# Fitting a nanobody to an acidic, leucine-rich site on a STAS domain

How do you cover a surface that mixes grease with negative charge? That was the problem posed by a mostly helical site on a STAS domain-containing protein from Chitinophaga. Its leucines and methionines are favorable to bury, but they sit among glutamates, which are costly to take out of water without polar partners.

Target sequence: MKFKIDTKEKIVVFSPEVDSLDANMSDTLFSTITSLSELNGRNLILDLSFVKNFDDKGLEDILAVYQHMYDTNHSCAITGVNTTLTVTLKEAGGEMLNLAPTMAEAIDLVMMEELERELLDGLE

Starting nanobody: QLQLVESGGGLVQAGGSMRLSCAASGSISRYVYGWHRQAPGKQRELVAAIGNRKTYYDDSVKGRFTISRDNTKNTVYLQMNSLKVEDTAVYYCARMDSLGTGSNYWGQGTQVTVSS

Co-folded model of the target and the binder:
């Protein structure tokens, strides 16, 4: 799949440059992202600003990537989502889904969760 | 500038319950908040903390105290059940920006007195 990546100290910004995330894609979002060595030790921001639509398979793929980050003790935020798809993501991902209207808010979300892990994991 | 106002403290008999509230002057939704307490002659200690995805409880209060928050009211709560005389202290709400006290934002405190 065509994509752009921006690597920061604690964050990878991953921007799929496709109109649709659907079952017809040869590579999944999950397989593409989890193969990135840049992701090691970093939080993820999914920038979906190029994405016009997704089907049920694309939705499952987005949520699988999201869950993978928390399973590996990191954070994920999703940004750039159009209004129609925002409703679908909120309904599927629930209240804990980090869905941010801007890149600045997405960065703030993942960095505050990084601080949360540093503070609270250190106390346990 | 962030202001934190605690309320809900007072006198309660041992075995009783009490709920503390911490009203923030701004959004709480992307910060870690904690309840600390200080008994006379003792150091201030962290009792409970709540972040976006995690909570923490000191072993002395685990199972008896519950920290929670309401982001729509910008308020953090501490529900204290099965209170003991040892829980007597001034309780402080804090926005925790580090493990140390030097960078935290503090409320004025609310007195909790547990009588036997």
């Amino acid at each position: 799949m065509k994509f752009k990546i921006d690597t920061k100290e604690k964050i990878v910004v991953f921007s799929p440059e496709v109109d649709s995330l659907d079952a017809n894609m040869s590579d999944t979002l999950f397989s593409t992202i989890t193969s990135l060595s840049e992701l090691n030790g970093r939080n993820l921001i999914l920038d979906l600003s190029f994405v016009k639509n997704f089907d049920d398979k694309g939705l499952e793929d987005i949520l699988a990537v999201y869950q993978h980050m928390y399973d590996t003790n990191h954070s994920c935020a999703i940004t750039g989502v159009n209004t129609t798809l925002t409703v679908t993501l909120k309904e599927a991902g629930g209240e804990m889904l980090n869905l941010a209207p801007t890149m600045a808010e997405a960065i703030d979300l993942v960095m505050m969760e990084e601080l949360e892990r540093e503070l609270l994991d250190g106390l346990e | 500038q962030l202001q934190l106002v605690e309320s809900g403290g007072g006198l309660v008999q041992a075995g009783g319950s009490m709920r503390l509230s911490c009203a923030a002057s701004g959004s709480i939704s992307r910060y870690v908040y904690g309840w600390h307490r200080q008994a006379p002659g003792k150091q201030r200690e962290l009792v409970a903390a709540i972040g976006n995805r995690k909570t923490y409880y000191d072993d002395s209060v685990k199972g008896r105290f519950t920290i929670s928050r309401d982001n729509t009211k910008n308020t953090v709560y501490l529900q204290m059940n099965s209170l003991k005389v040892e829980d007597t202290a001034v309780y402080y709400c804090a926005r925790m920006d580090s493990l140390g006290t030097g960078s935290n934002y503090w409320g004025q405190g609310t007195q909790v007195t547990v009588s036997s």

Nothing was tested at the bench, so every structure and effect on binding below is a computed prediction. Residues are numbered sequentially along each chain, not by an antibody scheme. Each variant was built on and compared with the current lead, initially the starting nanobody.

## 1. Y31V

The CDR1 swap Y31V left the modelled interface about the same and was not kept. Tyrosine had rested against target M112, which the shorter valine only grazed, suggesting that this contact contributed little.

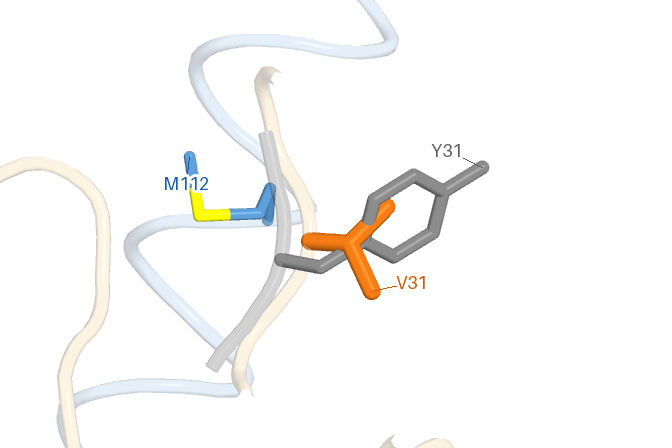
Y31V beside target M112, with the old side chain gray, the new one orange and target residues blue. Here and below, any dashes link polar atoms that lie close in one sampled model; only those that persist from model to model count as bonds in the text.

## 2. K54I

K54I, in CDR2, was predicted to impair binding severely. The lysine had lain against target E116 and L120, with a backbone hydrogen bond to E116 and a salt bridge to D121. The variant could not be placed reliably. Losing the positive charge, or adding a branched side chain beside that backbone bond, may have been responsible.

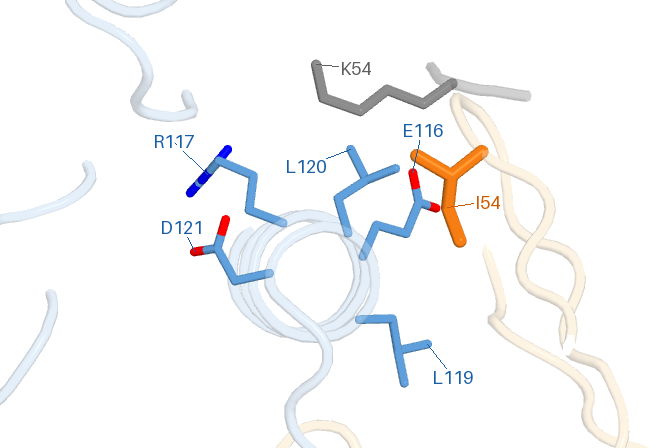
K54I with target E116, L120 and D121.

## 3. Y31T

The predicted effect of Y31T was neutral, so the current lead stayed. Like valine, threonine gave up most of the contact with target M112. This CDR1 position appeared to accept a smaller side chain, whether polar or not.

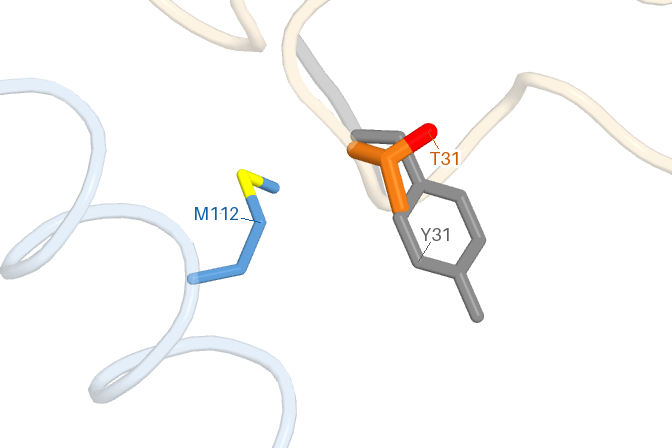
Y31T next to target M112.

## 4. V32L and G51Y

Pairing V32L in CDR1 with G51Y in CDR2 was predicted to destabilize the complex greatly. The valine had sat against target E116 and L119, while the glycine skimmed E116 and L120. No dependable binding geometry emerged. A tyrosine ring may not fit where glycine was, although neither swap was tested alone.

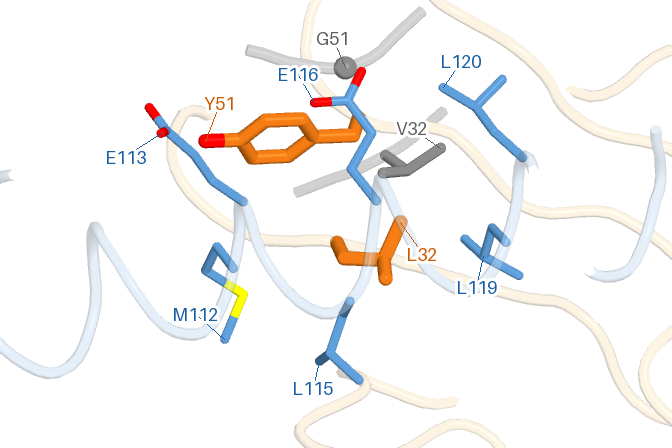
V32L and G51Y among target M112, L115, E116, L119 and L120.

## 5. R53P

With R53P in CDR2, the modelled interface deteriorated sharply. The arginine had hydrogen-bonded to target Y66, Y70 and the backbone of target M96, formed a salt bridge with E113, and bonded to E116 through its own backbone. Proline has neither a charged group nor a backbone NH, which probably explains why the variant found no convincing placement.

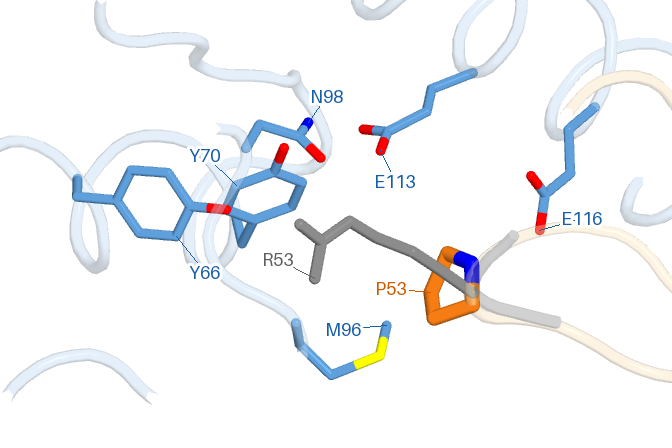
R53P laid onto the earlier design's pose, with target Y66, Y70, M96, E113 and E116.

## 6. R30L

The CDR1 swap R30L was predicted to improve binding, and this variant became the current lead. Both side chains leaned on target L109, so the partner was unchanged. Leucine plausibly suited that hydrophobic neighbor better, offering a compact nonpolar surface with no charge to keep solvated.

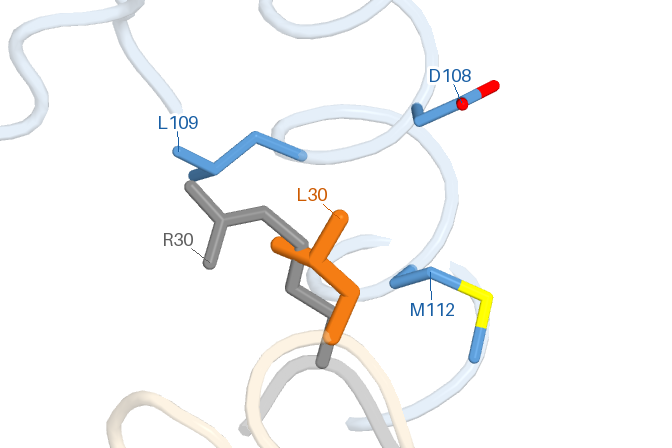
R30L near target D108, L109 and M112.

## 7. L30F and R53S

Together, L30F and R53S had a strongly negative predicted effect, and the binding orientation became uncertain. Serine was presumably too short to replace the CDR2 arginine's links to target Y66, Y70, M96, N98 and E113. Whether phenylalanine in CDR1 could match leucine against target L109 remained unresolved.

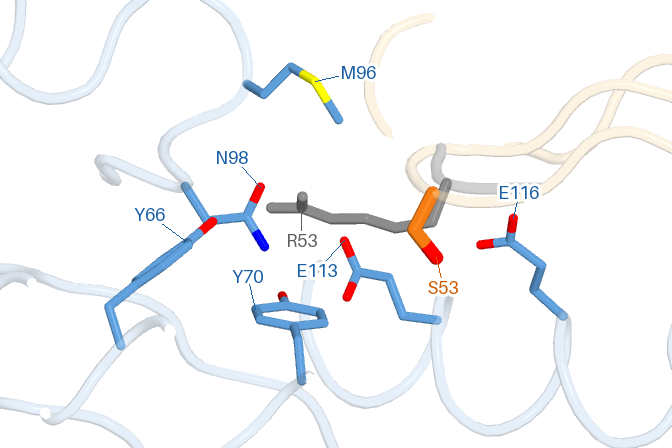
R53S with target Y66, Y70, M96, N98 and E113.

## 8. T55S and D97P

T55S in CDR2 plus D97P in CDR3 was predicted to impair binding badly. The threonine had no consistent partner and the aspartate only brushed target L115, so direct contacts did not explain why the variant lacked a reliable pose. Proline may have distorted CDR3, but its role was not isolated.

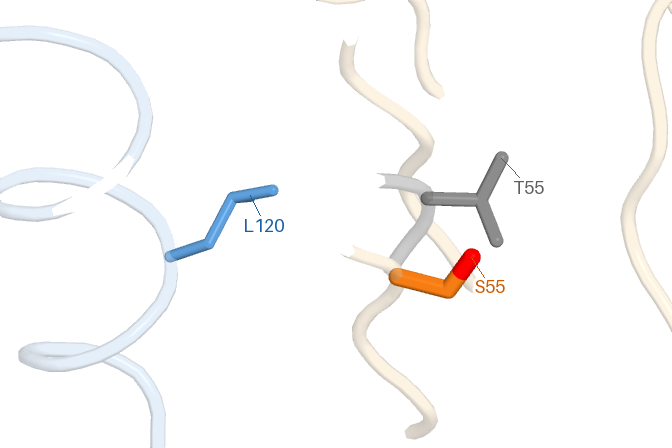
T55S and target L120.

## 9. G51A

The modelled interface deteriorated with G51A. This CDR2 glycine had made only glancing contact with target E116, yet one added methyl group left the nanobody's placement in doubt. The position may need glycine's small size or its backbone freedom.

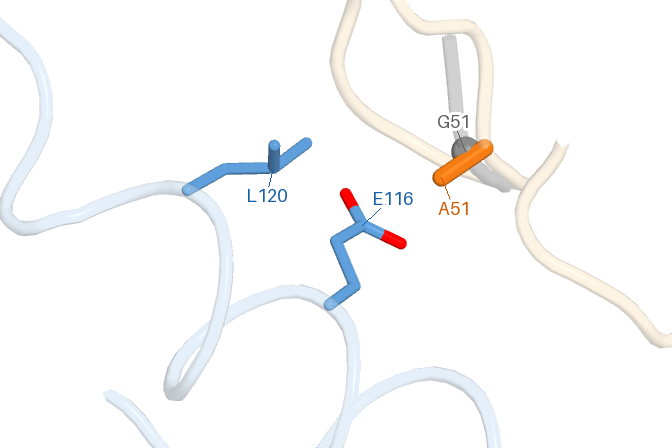
G51A beside target E116 and L120.

## 10. A49R and G51V

Two CDR2 swaps, A49R and G51V, were predicted to destabilize the complex severely. The alanine had just reached target L120 and the glycine E116, and the variant gave no trustworthy pose. Since even alanine was poorly tolerated at binder position 51, valine was a likely culprit, though arginine beside a target leucine could also have hurt.

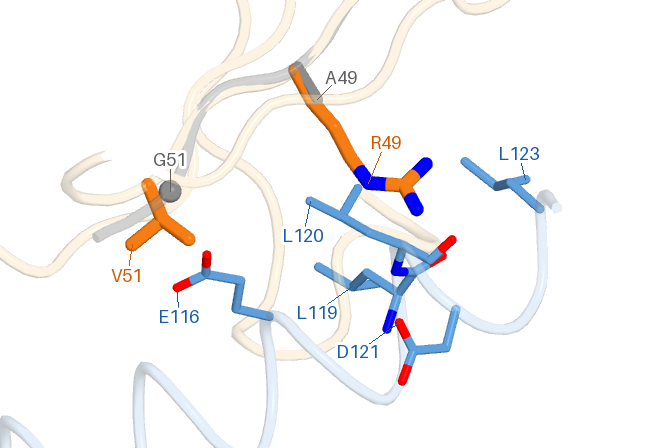
A49R and G51V laid onto the earlier design's pose, with target E116, L119, L120 and L123.

## 11. R53N

For R53N, the predicted effect was strongly negative, and no well-defined complex resulted. Asparagine can donate hydrogen bonds, but it is short and neutral. This CDR2 position apparently needed arginine's reach and charge to engage target Y66 and Y70 while pairing with E113.

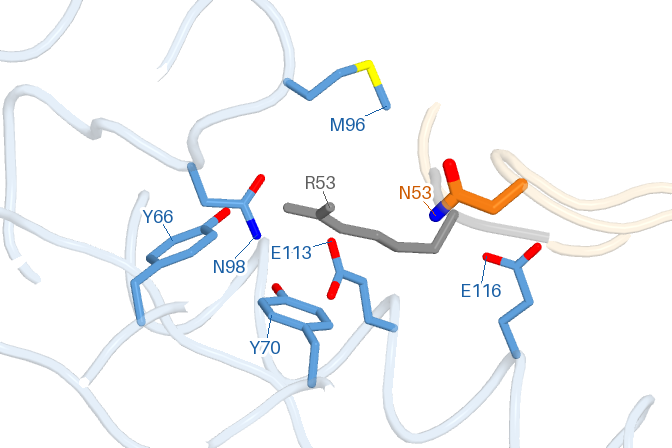
R53N among target Y66, Y70, M96, N98 and E113.

## 12. A49F

A49F in CDR2 was predicted to stabilize the complex and was carried forward. Where alanine had scarcely met target L120, phenylalanine nestled against L119, L120 and L123. Covering these leucines with a nonpolar ring probably supplied the gain.

Other binder residues adjusted. V32 moved from target E116 and L119 to L115, and framework L46 gained contact with target L123. Binder N52 picked up target M112 as binder Y31 let it go.

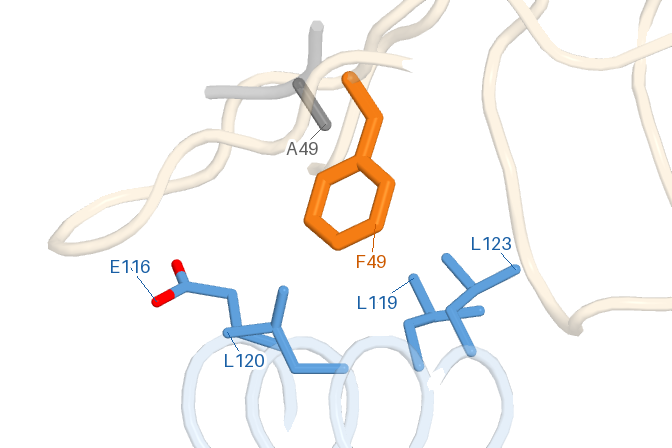
A49F with target E116, L119, L120 and L123.

## 13. V32M and L99I

With V32M in CDR1 and L99I in CDR3, the modelled interface deteriorated greatly. Methionine touched target M112, E116 and L119 as well as valine's partner L115, and isoleucine kept leucine's contact with L119. However, binder K54 lost its backbone bond to target E116, while binder L30 and L46 parted from target D108 and L123, respectively. The longer methionine may have wedged the partners apart, though L99I could share the blame.

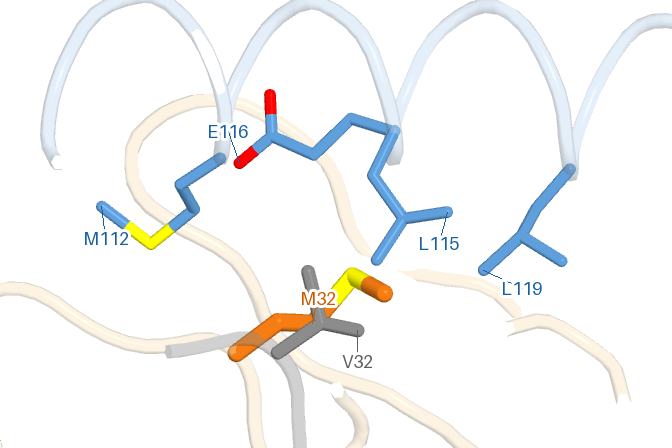
V32M facing target M112, L115, E116 and L119.

## 14. S98T

S98T made no appreciable difference to predicted binding and was not retained. The CDR3 serine had skimmed target L115 and L119, and threonine skimmed only L119. At this fringe of the interface, an extra methyl group seemed to matter little.

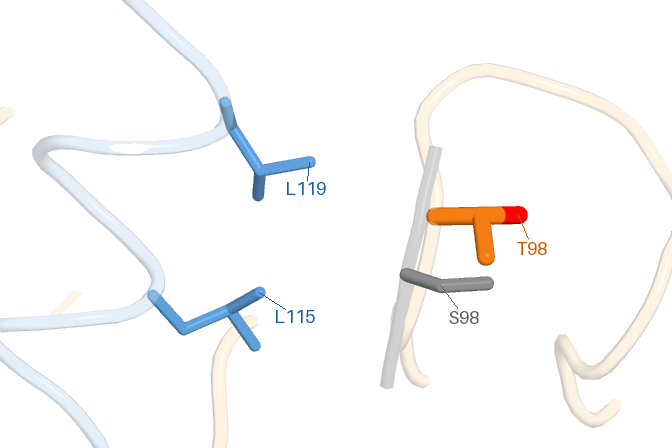
S98T near target L115 and L119.

## 15. N52L

The CDR2 swap N52L was predicted to impair binding. Leucine kept the backbone bond to target E116 and lay against L109, M112 and E113, but could not make asparagine's hydrogen bonds to N98 and E113. Covering a glutamate while removing its polar partner was probably a poor trade.

Elsewhere, binder Y31 and R53 gained contacts with target M112 and N98, while binder L30 and V32 lost theirs with target D108 and L115.

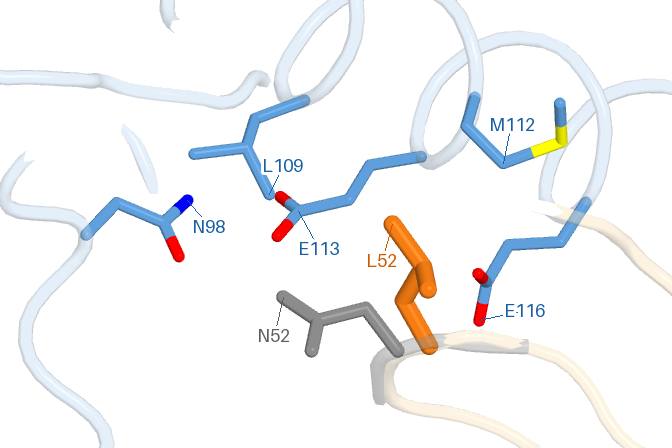
N52L with target N98, L109, M112, E113 and E116.

## 16. D97V and S98G

The modelled interface improved with the CDR3 pair D97V and S98G, and both entered the current lead. Contacts did not explain the gain: before and after, position 97 only grazed target L115, and position 98 grazed L115 and L119. Removing a negative charge near an acidic target may have helped, or glycine may have relaxed the loop, but neither swap can be credited alone.

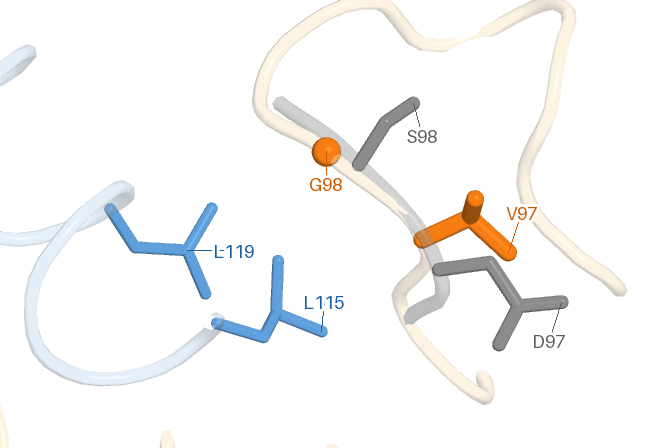
D97V and S98G beside target L115 and L119.

## 17. F49A

The reversion F49A had a large negative predicted effect. The CDR2 ring had covered target L119 and L120, whereas alanine hardly reached L120. Binder Y31 and V32 returned to their starting partners, and binder L30 lost target E105 and D108. This suggested that the ring both buried leucines and set how CDR1 met the helix.

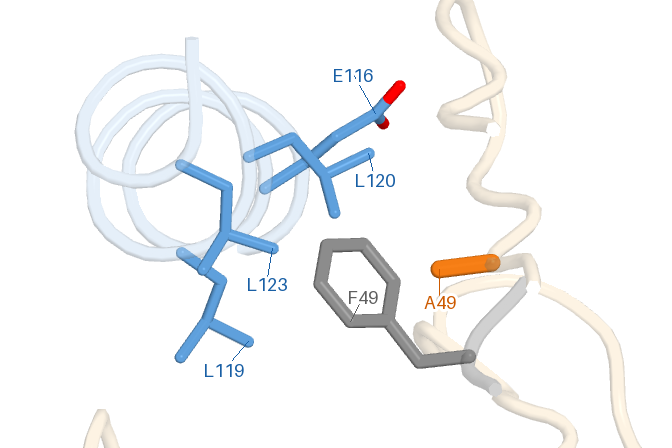
F49A with target E116, L119, L120 and L123.

## 18. F49A and T55A

Combining F49A with T55A in CDR2 was predicted to destabilize the complex greatly. A49 had no lasting contact, and A55 only brushed target L120, where threonine had lacked a steady partner. Binder V32 shifted from target L115 to E116, binder L30 lost target D108, and the nanobody's own M96 met target L119. T55A evidently did not make up for the missing ring.

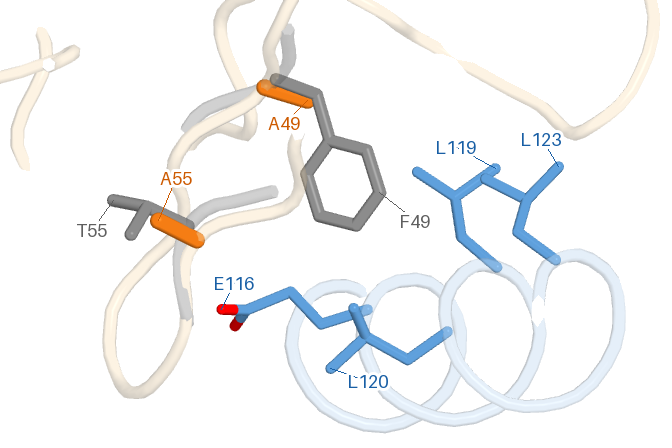
F49A and T55A near target E116, L119, L120 and L123.

## The final design and what this target wants

The best design was variant 16, carrying R30L, A49F, D97V and S98G. Its interface was modelled with confidence, and its predicted binding was far better than that of the starting nanobody.

Final sequence: QLQLVESGGGLVQAGGSMRLSCAASGSISLYVYGWHRQAPGKQRELVAFIGNRKTYYDDSVKGRFTISRDNTKNTVYLQMNSLKVEDTAVYYCARMVGLGTGSNYWGQGTQVTVSS

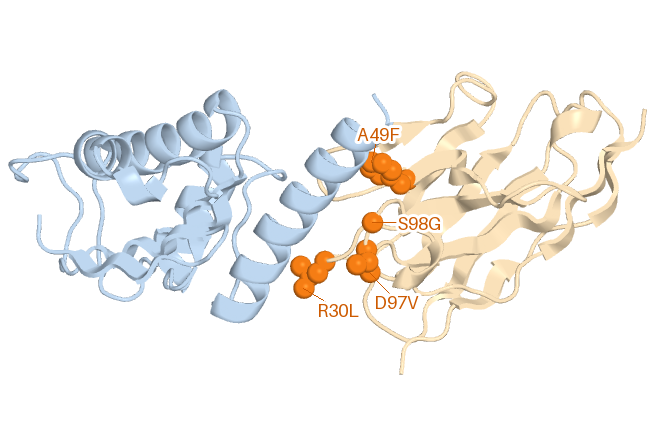
The whole final complex, with the target pale blue, the binder pale orange and the side chains that differ from the start as orange spheres.

The predictions favor a polar center in CDR2. Asparagine at 52 hydrogen-bonds to target N98 and E113, arginine at 53 links target Y66, Y70, M96 and E113, and lysine is preferred over isoleucine at 54. All three hold target E116 through their backbones.

Around that center, they favor hydrophobic side chains facing the target's leucines: leucine at 30 against L109, and phenylalanine at 49 against L119 and L120. Binder V32, L46, Y56, M96 and L99 complete the cover from target L115 to L123, although none was varied alone. Valine and glycine are favored as a pair at binder positions 97 and 98, while position 31 tolerates smaller residues.

The predictions argue against shortening the binder's R53, shrinking F49, enlarging G51, or trading N52 or K54 for an aliphatic residue. They also counsel caution with added bulk at 32, where both larger residues appeared only in double swaps that fared much worse.